# Around a Phenylalanine: A Nanobody Against Ribonuclease P Protein Component 2

The residue to watch on this surface is a phenylalanine, sitting on a helix of the target, ribonuclease P protein component 2 from Candidatus Aenigmatarchaeota archaeon. The binder was a nanobody. Both chains are numbered sequentially along the sequences shown.

Target sequence: MMRVEDKPKLLPPSMRERERYIVFEVISKGDFSYDELSRSIWFTTLAFLGELGASSCGIKLIRNLWDERTKRGVIRCFHNKIEEIRSALTMIRKIGNEDVIVHVLGVTGTIKSAKRKFLGHYYLNDFGERDEG

Starting nanobody: QVQLVESGGGLVQAGGSLRLSCAASGYTFSISVYGWFRQAPGKEREGVAAMDLSTGNTLYADSVKGRFTISRDKGKNTVYLQMDSLKPEDTATYYCAAVELDSDGNGKFHWGQGTQVTVSS

Backbone model:
Amino acid sequence: MMRVEDKPKLLPPSMRERERYIVFEVISKGDFSYDELSRSIWFTTLAFLGELGASSCGIKLIRNLWDERTKRGVIRCFHNKIEEIRSALTMIRKIGNEDVIVHVLGVTGTIKSAKRKFLGHYYLNDFGERDEG
Amino acid sequence: QVQLVESGGGLVQAGGSLRLSCAASGYTFSISVYGWFRQAPGKEREGVAAMDLSTGNTLYADSVKGRFTISRDKGKNTVYLQMDSLKPEDTATYYCAAVELDSDGNGKFHWGQGTQVTVSS
Repeated sequence: MMRVEDKPKLLPPSMRERERYIVFEVISKGDFSYDELSRSIWFTTLAFLGELGASSCGIKLIRNLWDERTKRGVIRCFHNKIEEIRSALTMIRKIGNEDVIVHVLGVTGTIKSAKRKFLGHYYLNDFGERDEG
Repeated sequence: QVQLVESGGGLVQAGGSLRLSCAASGYTFSISVYGWFRQAPGKEREGVAAMDLSTGNTLYADSVKGRFTISRDKGKNTVYLQMDSLKPEDTATYYCAAVELDSDGNGKFHWGQGTQVTVSS
């Protein structure tokens, strides 16, 4: 019996952990620090996901993408855990002593796309005016 | 080198109360969050309660709201879980957890060994 198909095949993306970047925005009247934000994220993650759940989600808060003026930030997670992280973020009601609303602006496959689409960044094209993504 | 030791578990009748304690030792000054988790046989570990140490804010699982209270004794590096109106469904091994945040704001978890709570009907 001859095999119909005999080529090596890369595993589909659904069988490999792929990372996604969740871009979120915090709506608040007052200010808060990055340390207060990070505590609230991990506090909510602990309460709803637990350490095992957080590890299985591949959570990483990306400090250098936090923008204090716009209150936008980026969390990396595995592609199949986006809804868990979205839920945890939207359950946040306080950061420090500030009442807040957190909502997700979008999800991208790369940091470049997150920056371009949601964080007001243009790479190599700041002077050239080109850059759609 | 953070170590967490739970105590206070045991056998109790439904409707009864227990108070769990979690004593923290080692370099605890960087701990930002404490939590309680539980795991019943054949089930996934689930979060029960959490406390943000800088604000005192607390969160609870819906299944325990109004019955369980997380608190701490700042002077003794001890966190508590007061469990009232206990139900057979609360039977589980209870774990204390602590979250240490690194300079990028990402968490490292520390776990205790667990204490058994058994609620008989």

## Phe43 and its surroundings

That phenylalanine is the target's Phe43. In the starting model, the binder's Val33, Ala50, Asp52, Asn57 and Leu59 all packed against it. Nearby, the target offered greasy Trp42 and Leu46, positively charged Arg39, Lys60 and Arg63, and negatively charged Asp35 and Glu51.

Structures and binding changes alike were computed, and no experiment has checked them. Each trial put mutations into the parent sequence, meaning the best design so far. Mutations that did better were kept, and the others were dropped.

## CDR3 over Trp42, CDR2 over Phe43

Trial 1 took two CDR3 positions, with L101T and G107W. Basically, the pair pushed predicted binding sharply downward. In the parent, Leu101 packed against the target's Ser38, Arg39 and Trp42, while Gly107 only grazed Trp42. With the mutations, the model found no placement it could trust. Threonine is smaller and more polar than leucine, so it may have offered Trp42 too little greasy surface, though the bulky tryptophan could equally be to blame.

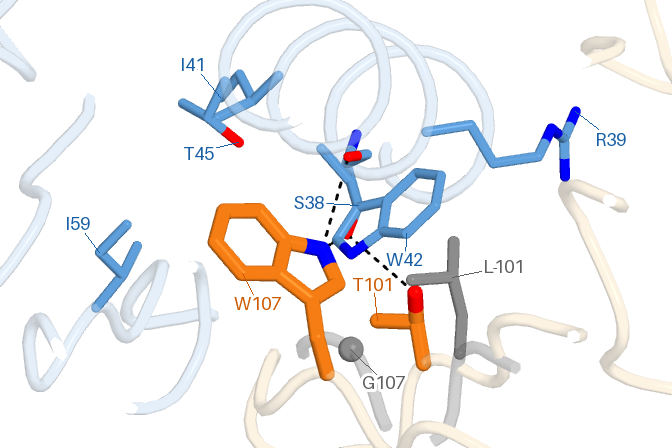
Close-up of L101T and G107W, old side chains gray, new ones orange, and target residues blue, including Ser38, Arg39 and Trp42. In every panel, a dashed line is a polar contact in that particular model; the discussion ignores those that don't recur across predictions.

Trial 2 combined T58D in CDR2 with V99P in CDR3. Where these were made, the binder's predicted affinity slipped badly. Thr58 had only brushed Phe43, and Val99 had lightly touched Trp42 and Leu46. The mutant complex could not be modelled reliably, and contacts this slight don't explain so large a loss.

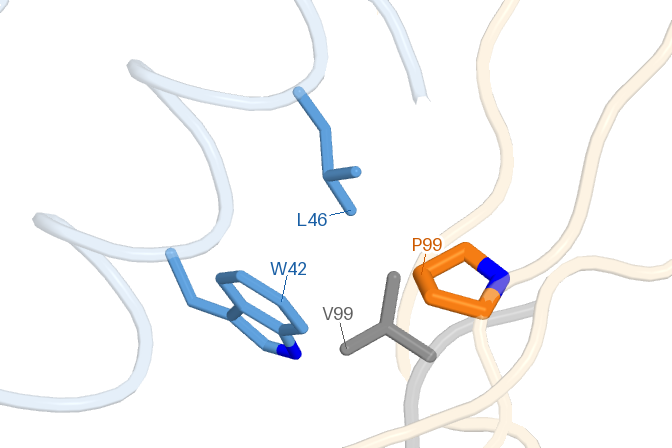
Close-up of V99P with the target's Trp42 and Leu46.

Trial 3 paired A50L in CDR2 with D104Y in CDR3. Once both were made, the predicted interaction with the target was severely undermined. Ala50 had packed on Phe43. Asp104 had packed on Arg63 and made a hydrogen bond from its backbone to the target's Tyr34. No dependable arrangement replaced these contacts. Perhaps leucine was simply too large for alanine's place beside Phe43, but the trial can't separate the two changes.

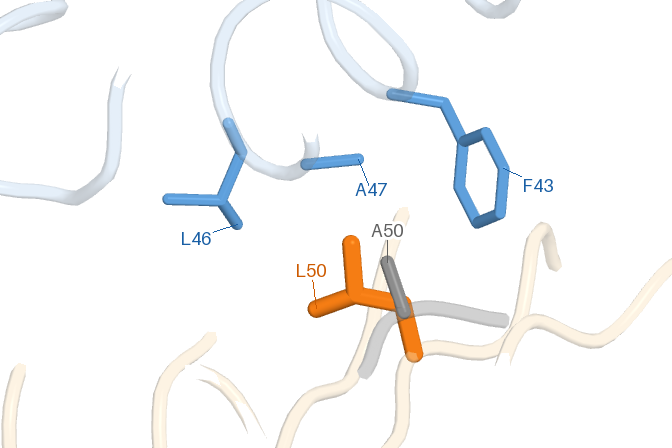
Close-up of A50L with the target's Phe43, Leu46 and Ala47.

## The CDR3 tip, near Arg63 and Leu61

Trial 4 stayed in CDR3, with S103Y and N106E. If this pair was introduced, the prediction was that binding would weaken greatly. Ser103 had used its backbone to hydrogen-bond Arg63. Asn106 had packed on Lys60 and Leu61, and its side chain had hydrogen-bonded the backbone of Leu61. Neither set of contacts could be traced in the mutant. Glutamate's charge should suit Lys60, so the likelier cost at 106 was losing asparagine's amide group.

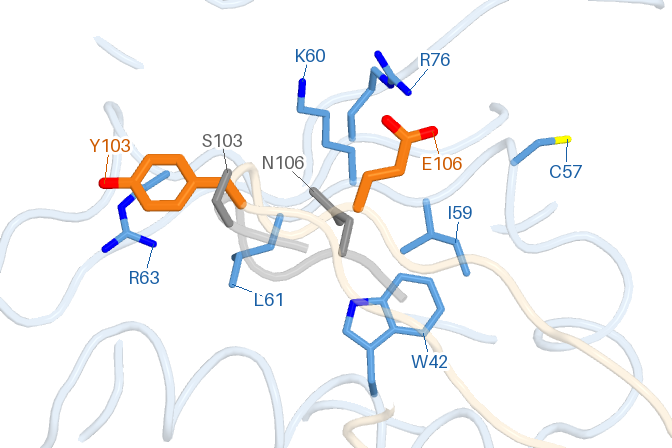
Close-up of S103Y and N106E with target residues including Lys60, Leu61 and Arg63.

Trial 5 brought D104Y back, this time with F109L, again in CDR3. Relative to the parent sequence, the pair seemed to strongly disfavor complex formation in the predictions. Asp104 had the contacts with Tyr34 and Arg63 already described, and Phe109 had packed on Trp42, Leu46 and Glu51. The model lost its footing here too. One possible factor is that tyrosine gave up aspartate's negative charge beside positive Arg63.

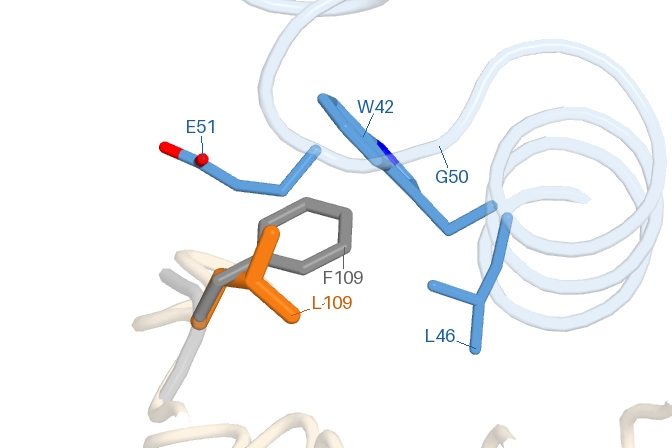
Close-up of F109L, laid onto the earlier design's pose, with the target's Trp42, Leu46, Gly50 and Glu51.

Trial 6 tried S103E with F109W. Basically, the pair pushed predicted binding downward, though less drastically than the trials before it. This complex could still be modelled. Glu103 kept the backbone hydrogen bond to Arg63, and Trp109 still packed on Trp42 and Leu46 but lost Glu51. Elsewhere, Thr55 let go of Gly96 and Asn57 let go of Phe43. Tryptophan's larger ring may have fitted less well than phenylalanine's.

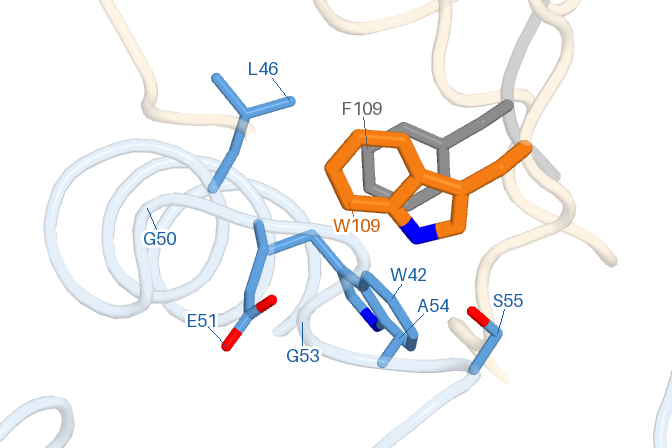
Close-up of F109W with target residues including Trp42, Leu46, Glu51 and Ala54.

Trial 7 returned to the positions of the second trial, now with T58Q and V99A. Where these were made, predicted affinity slipped badly. The parent contacts were the same light touches, on Phe43 from Thr58 and on Trp42 and Leu46 from Val99. Again there was no trustworthy complex to inspect, and the contacts don't tell us why.

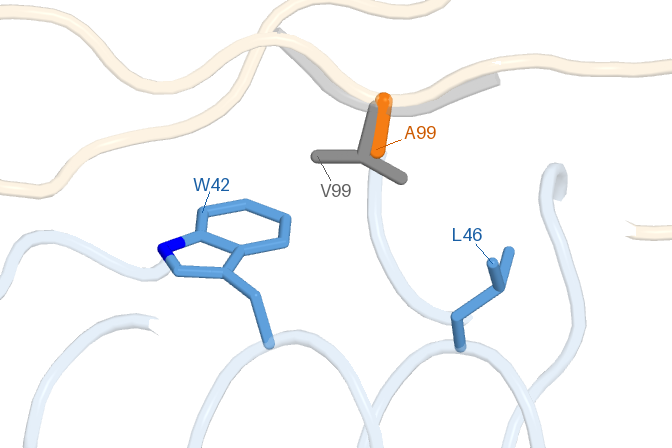
Close-up of V99A with the target's Trp42 and Leu46.

## CDR1 and the middle of CDR3

Trial 8 joined Y34M in CDR1 to G105N in CDR3. Once both were made, the predicted interaction with the target was strengthened, and both became part of the parent sequence. The binder's own Tyr34 had barely reached Leu46, and Met34 made no lasting contact. Position 105 changed far more. Gly105 had offered only a backbone hydrogen bond to Trp42. Asn105 kept that bond, packed on the target's Tyr34 and Ser38, and hydrogen-bonded Asp35, Ser38 and Arg63.

Val99 now packed on Trp42 and Phe109 on Ala54. In exchange, Ser54 lost its hydrogen bond to Arg39, Thr55 lost Gly96 and Asn57 lost Phe43. A polar side chain among polar and charged residues is a sensible explanation, although Y34M was never tested apart from it.

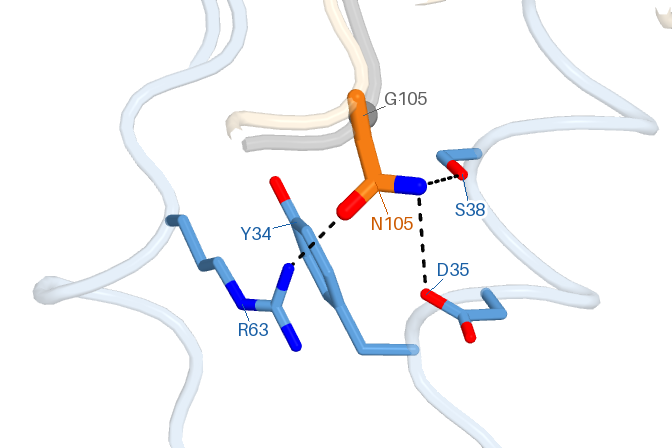
Close-up of G105N with the target's Tyr34, Asp35, Ser38 and Arg63.

Trial 9 put M51L in CDR2 and L101N in CDR3. If this pair was introduced, binding was predicted to weaken greatly. Met51 had only skimmed Phe43, while Leu101 had packed on Arg39 and Trp42. The modelled interface could not be pinned down. As with threonine earlier, a polar residue at 101 probably made a poorer partner for Trp42 than leucine did.

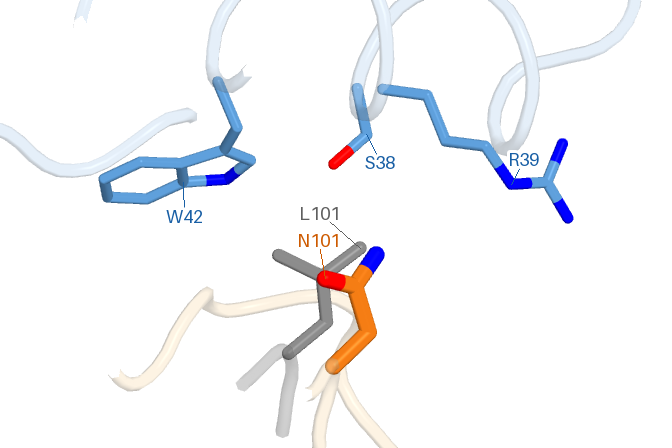
Close-up of L101N with the target's Ser38, Arg39 and Trp42.

Trial 10 combined S32H in CDR1 with N105Y in CDR3. Relative to the parent sequence, the pair seemed to strongly disfavor complex formation in the predictions. Ser32 had packed on Arg39, and Asn105 had held its newly gained network around Asp35, Ser38 and Arg63. None of that could be recovered with confidence. Tyrosine is bulkier and has no amide, so it may have been unable to stand in for asparagine.

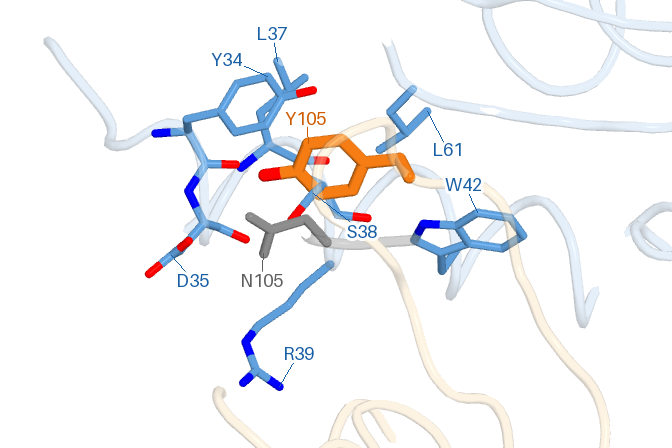
Close-up of N105Y, laid onto the earlier design's pose, with target residues including Asp35, Ser38 and Trp42.

## Phe109 and its neighbors

Trial 11 tested L59F in CDR2 and F109Y in CDR3. Basically, the pair pushed predicted binding sharply downward. Leu59 had packed on Phe43, and Phe109 on Trp42, Leu46 and Ala54. The model no longer gave a clear answer about where the binder sat. Tyrosine differs from phenylalanine by one hydroxyl, and that added polarity may have been unwelcome beside such greasy residues.

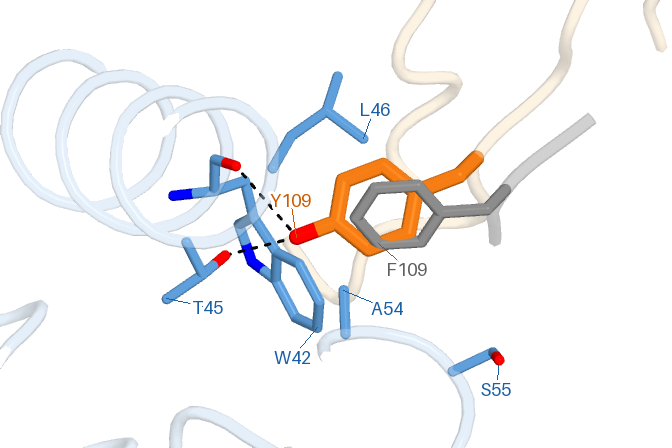
Close-up of F109Y with target residues including Trp42, Leu46 and Ala54.

Trial 12 made N106W and F109G. Where these were made, predicted affinity slipped badly. Asn106 had packed on Lys60 and Leu61 and hydrogen-bonded Leu61's backbone, and Phe109 had its greasy contacts as before. The mutant gave no interface worth reading. Glycine has no side chain to pack on Trp42 or Leu46, which may account for part of the loss.

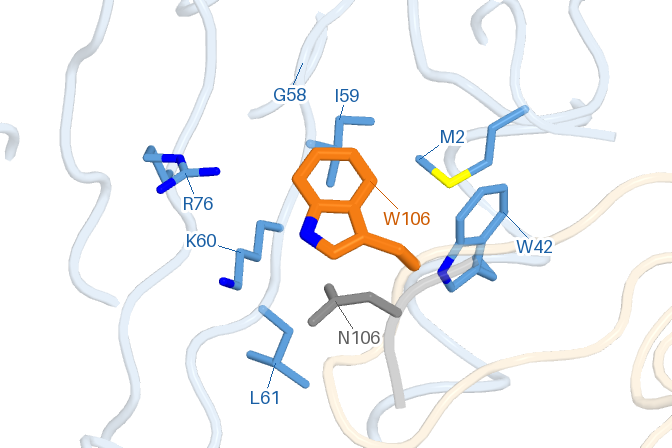
Close-up of N106W with target residues including Trp42, Lys60 and Leu61.

## CDR2 beside Arg39

Trial 13 made D52Q and S54D, both in CDR2. Once they were in place, the predicted interaction with the target was strengthened, and both joined the parent sequence. The contacts hardly moved. Gln52 packed on Phe43 as Asp52 had, Asp54 packed on Arg39 as Ser54 had, and Asn57 regained Phe43. A negative charge beside positive Arg39 is a plausible source of the gain, but D52Q came along too and may have contributed.

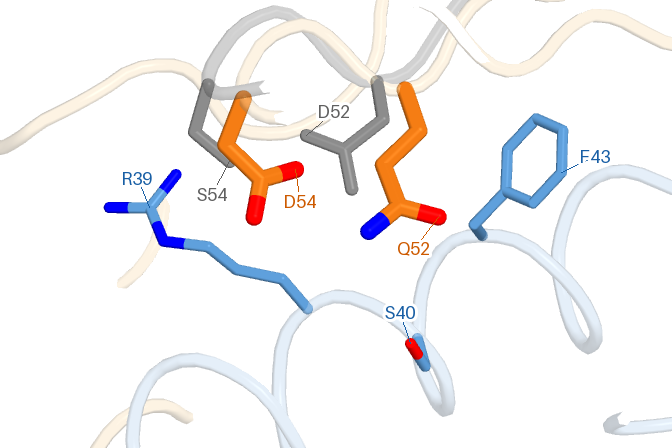
Close-up of D52Q and S54D with the target's Arg39, Ser40 and Phe43.

## Asn106 with Phe109, then with Val33

Trial 14 went back to CDR3 with N106D and F109D. If this pair was introduced, binding was predicted to weaken greatly. Asn106 by now packed on Trp42 as well as Lys60 and Leu61, and still hydrogen-bonded Leu61's backbone. Phe109 still packed on Trp42, Leu46 and Ala54. No stable picture of the complex emerged. A charged aspartate in phenylalanine's greasy surroundings is a likely problem.

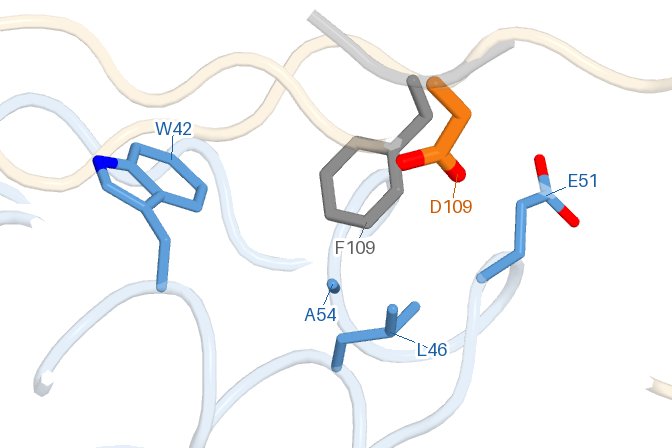
Close-up of F109D, laid onto the earlier design's pose, with the target's Trp42, Leu46, Glu51 and Ala54.

Trial 15 set V33L in CDR1 alongside N106Y in CDR3. Relative to the parent sequence, the pair seemed to strongly disfavor complex formation in the predictions. Val33 had packed on Phe43 and Leu46, and Asn106 had the contacts just described. The model could not settle on a replacement. Tyrosine lacks asparagine's amide, which may have cost the bond to Leu61, but V33L could also have done harm.

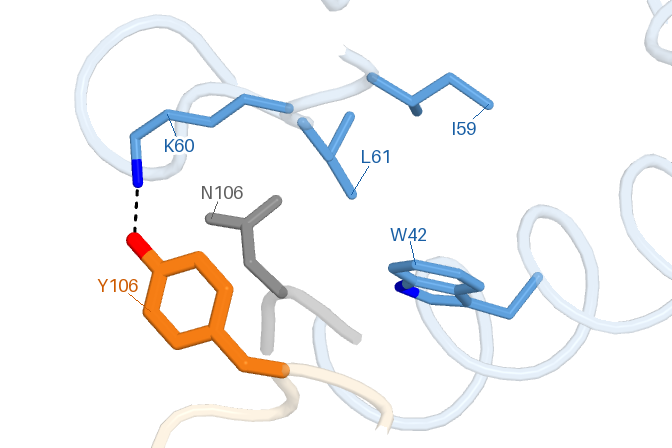
Close-up of N106Y with the target's Trp42, Ile59, Lys60 and Leu61.

## Val33 and Ser103

Trial 16 made V33S in CDR1 and S103E in CDR3. Basically, the pair pushed predicted binding upward, and both mutations were kept. Ser33 still packed on Phe43 but gave up Leu46. Ser103 had only grazed Arg63, and Glu103 made no steady contact at all.

Around them, Ala50 gained Ala47, Leu59 gained Phe48, and Asn105 gained a backbone hydrogen bond to Ser38. Asn57 lost Phe43, and Asn105 lost both its packing on the target's Tyr34 and its side-chain hydrogen bond to Ser38. The smaller serine may have let its neighbors settle better, but the contacts don't settle the matter.

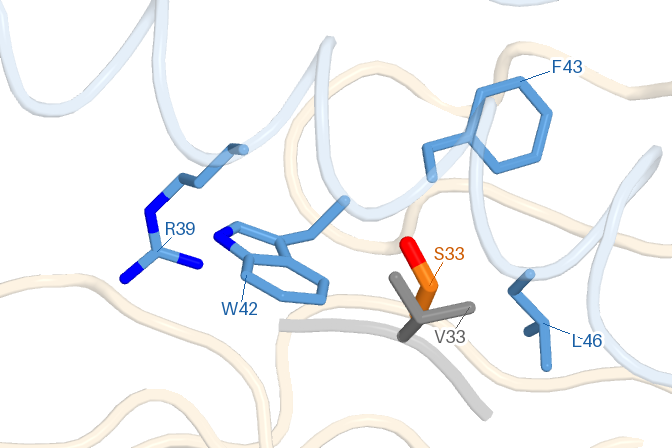
Close-up of V33S with the target's Arg39, Trp42, Phe43 and Leu46.

## The whole interface

That last parent sequence was the best design overall. It carried V33S, Y34M, D52Q, S54D, S103E and G105N, and was predicted to bind far better than the starting nanobody.

Final nanobody: QVQLVESGGGLVQAGGSLRLSCAASGYTFSISSMGWFRQAPGKEREGVAAMQLDTGNTLYADSVKGRFTISRDKGKNTVYLQMDSLKPEDTATYYCAAVELDEDNNGKFHWGQGTQVTVSS

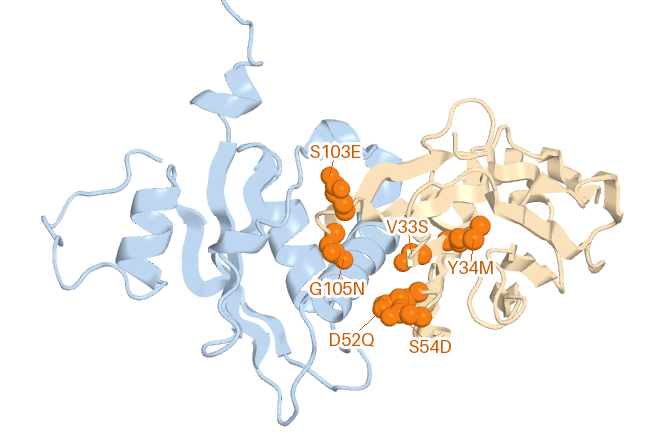
The whole final complex, target pale blue and binder pale orange, with side chains that differ from the start as orange spheres.

## What this target wants from a binder

The predictions favored phenylalanine at 109, against Trp42 and Leu46. Leucine, tryptophan, tyrosine, glycine and aspartate all came with losses, the mildest with tryptophan. They also favored asparagine at 106, where glutamate, tryptophan, aspartate and tyrosine all accompanied large losses, and leucine at 101 rather than threonine or asparagine. Every one of those trials changed a second residue, so the patterns are suggestive, not proven.

At 105, a polar asparagine suited Asp35, Ser38 and Arg63 better than glycine, with Y34M sharing the credit. Near Phe43, small side chains looked safest at 33 and 50, and leucine at 59. Aspartate at 54 beside Arg39 was promising, as was glutamine at 52.

The predictions advised against tyrosine at 104, which appeared in two large losses, and against changing 58 and 99 together, for reasons the contacts never showed. Glutamate at 103 fell in one losing pair and one winning pair, so its own effect remains open.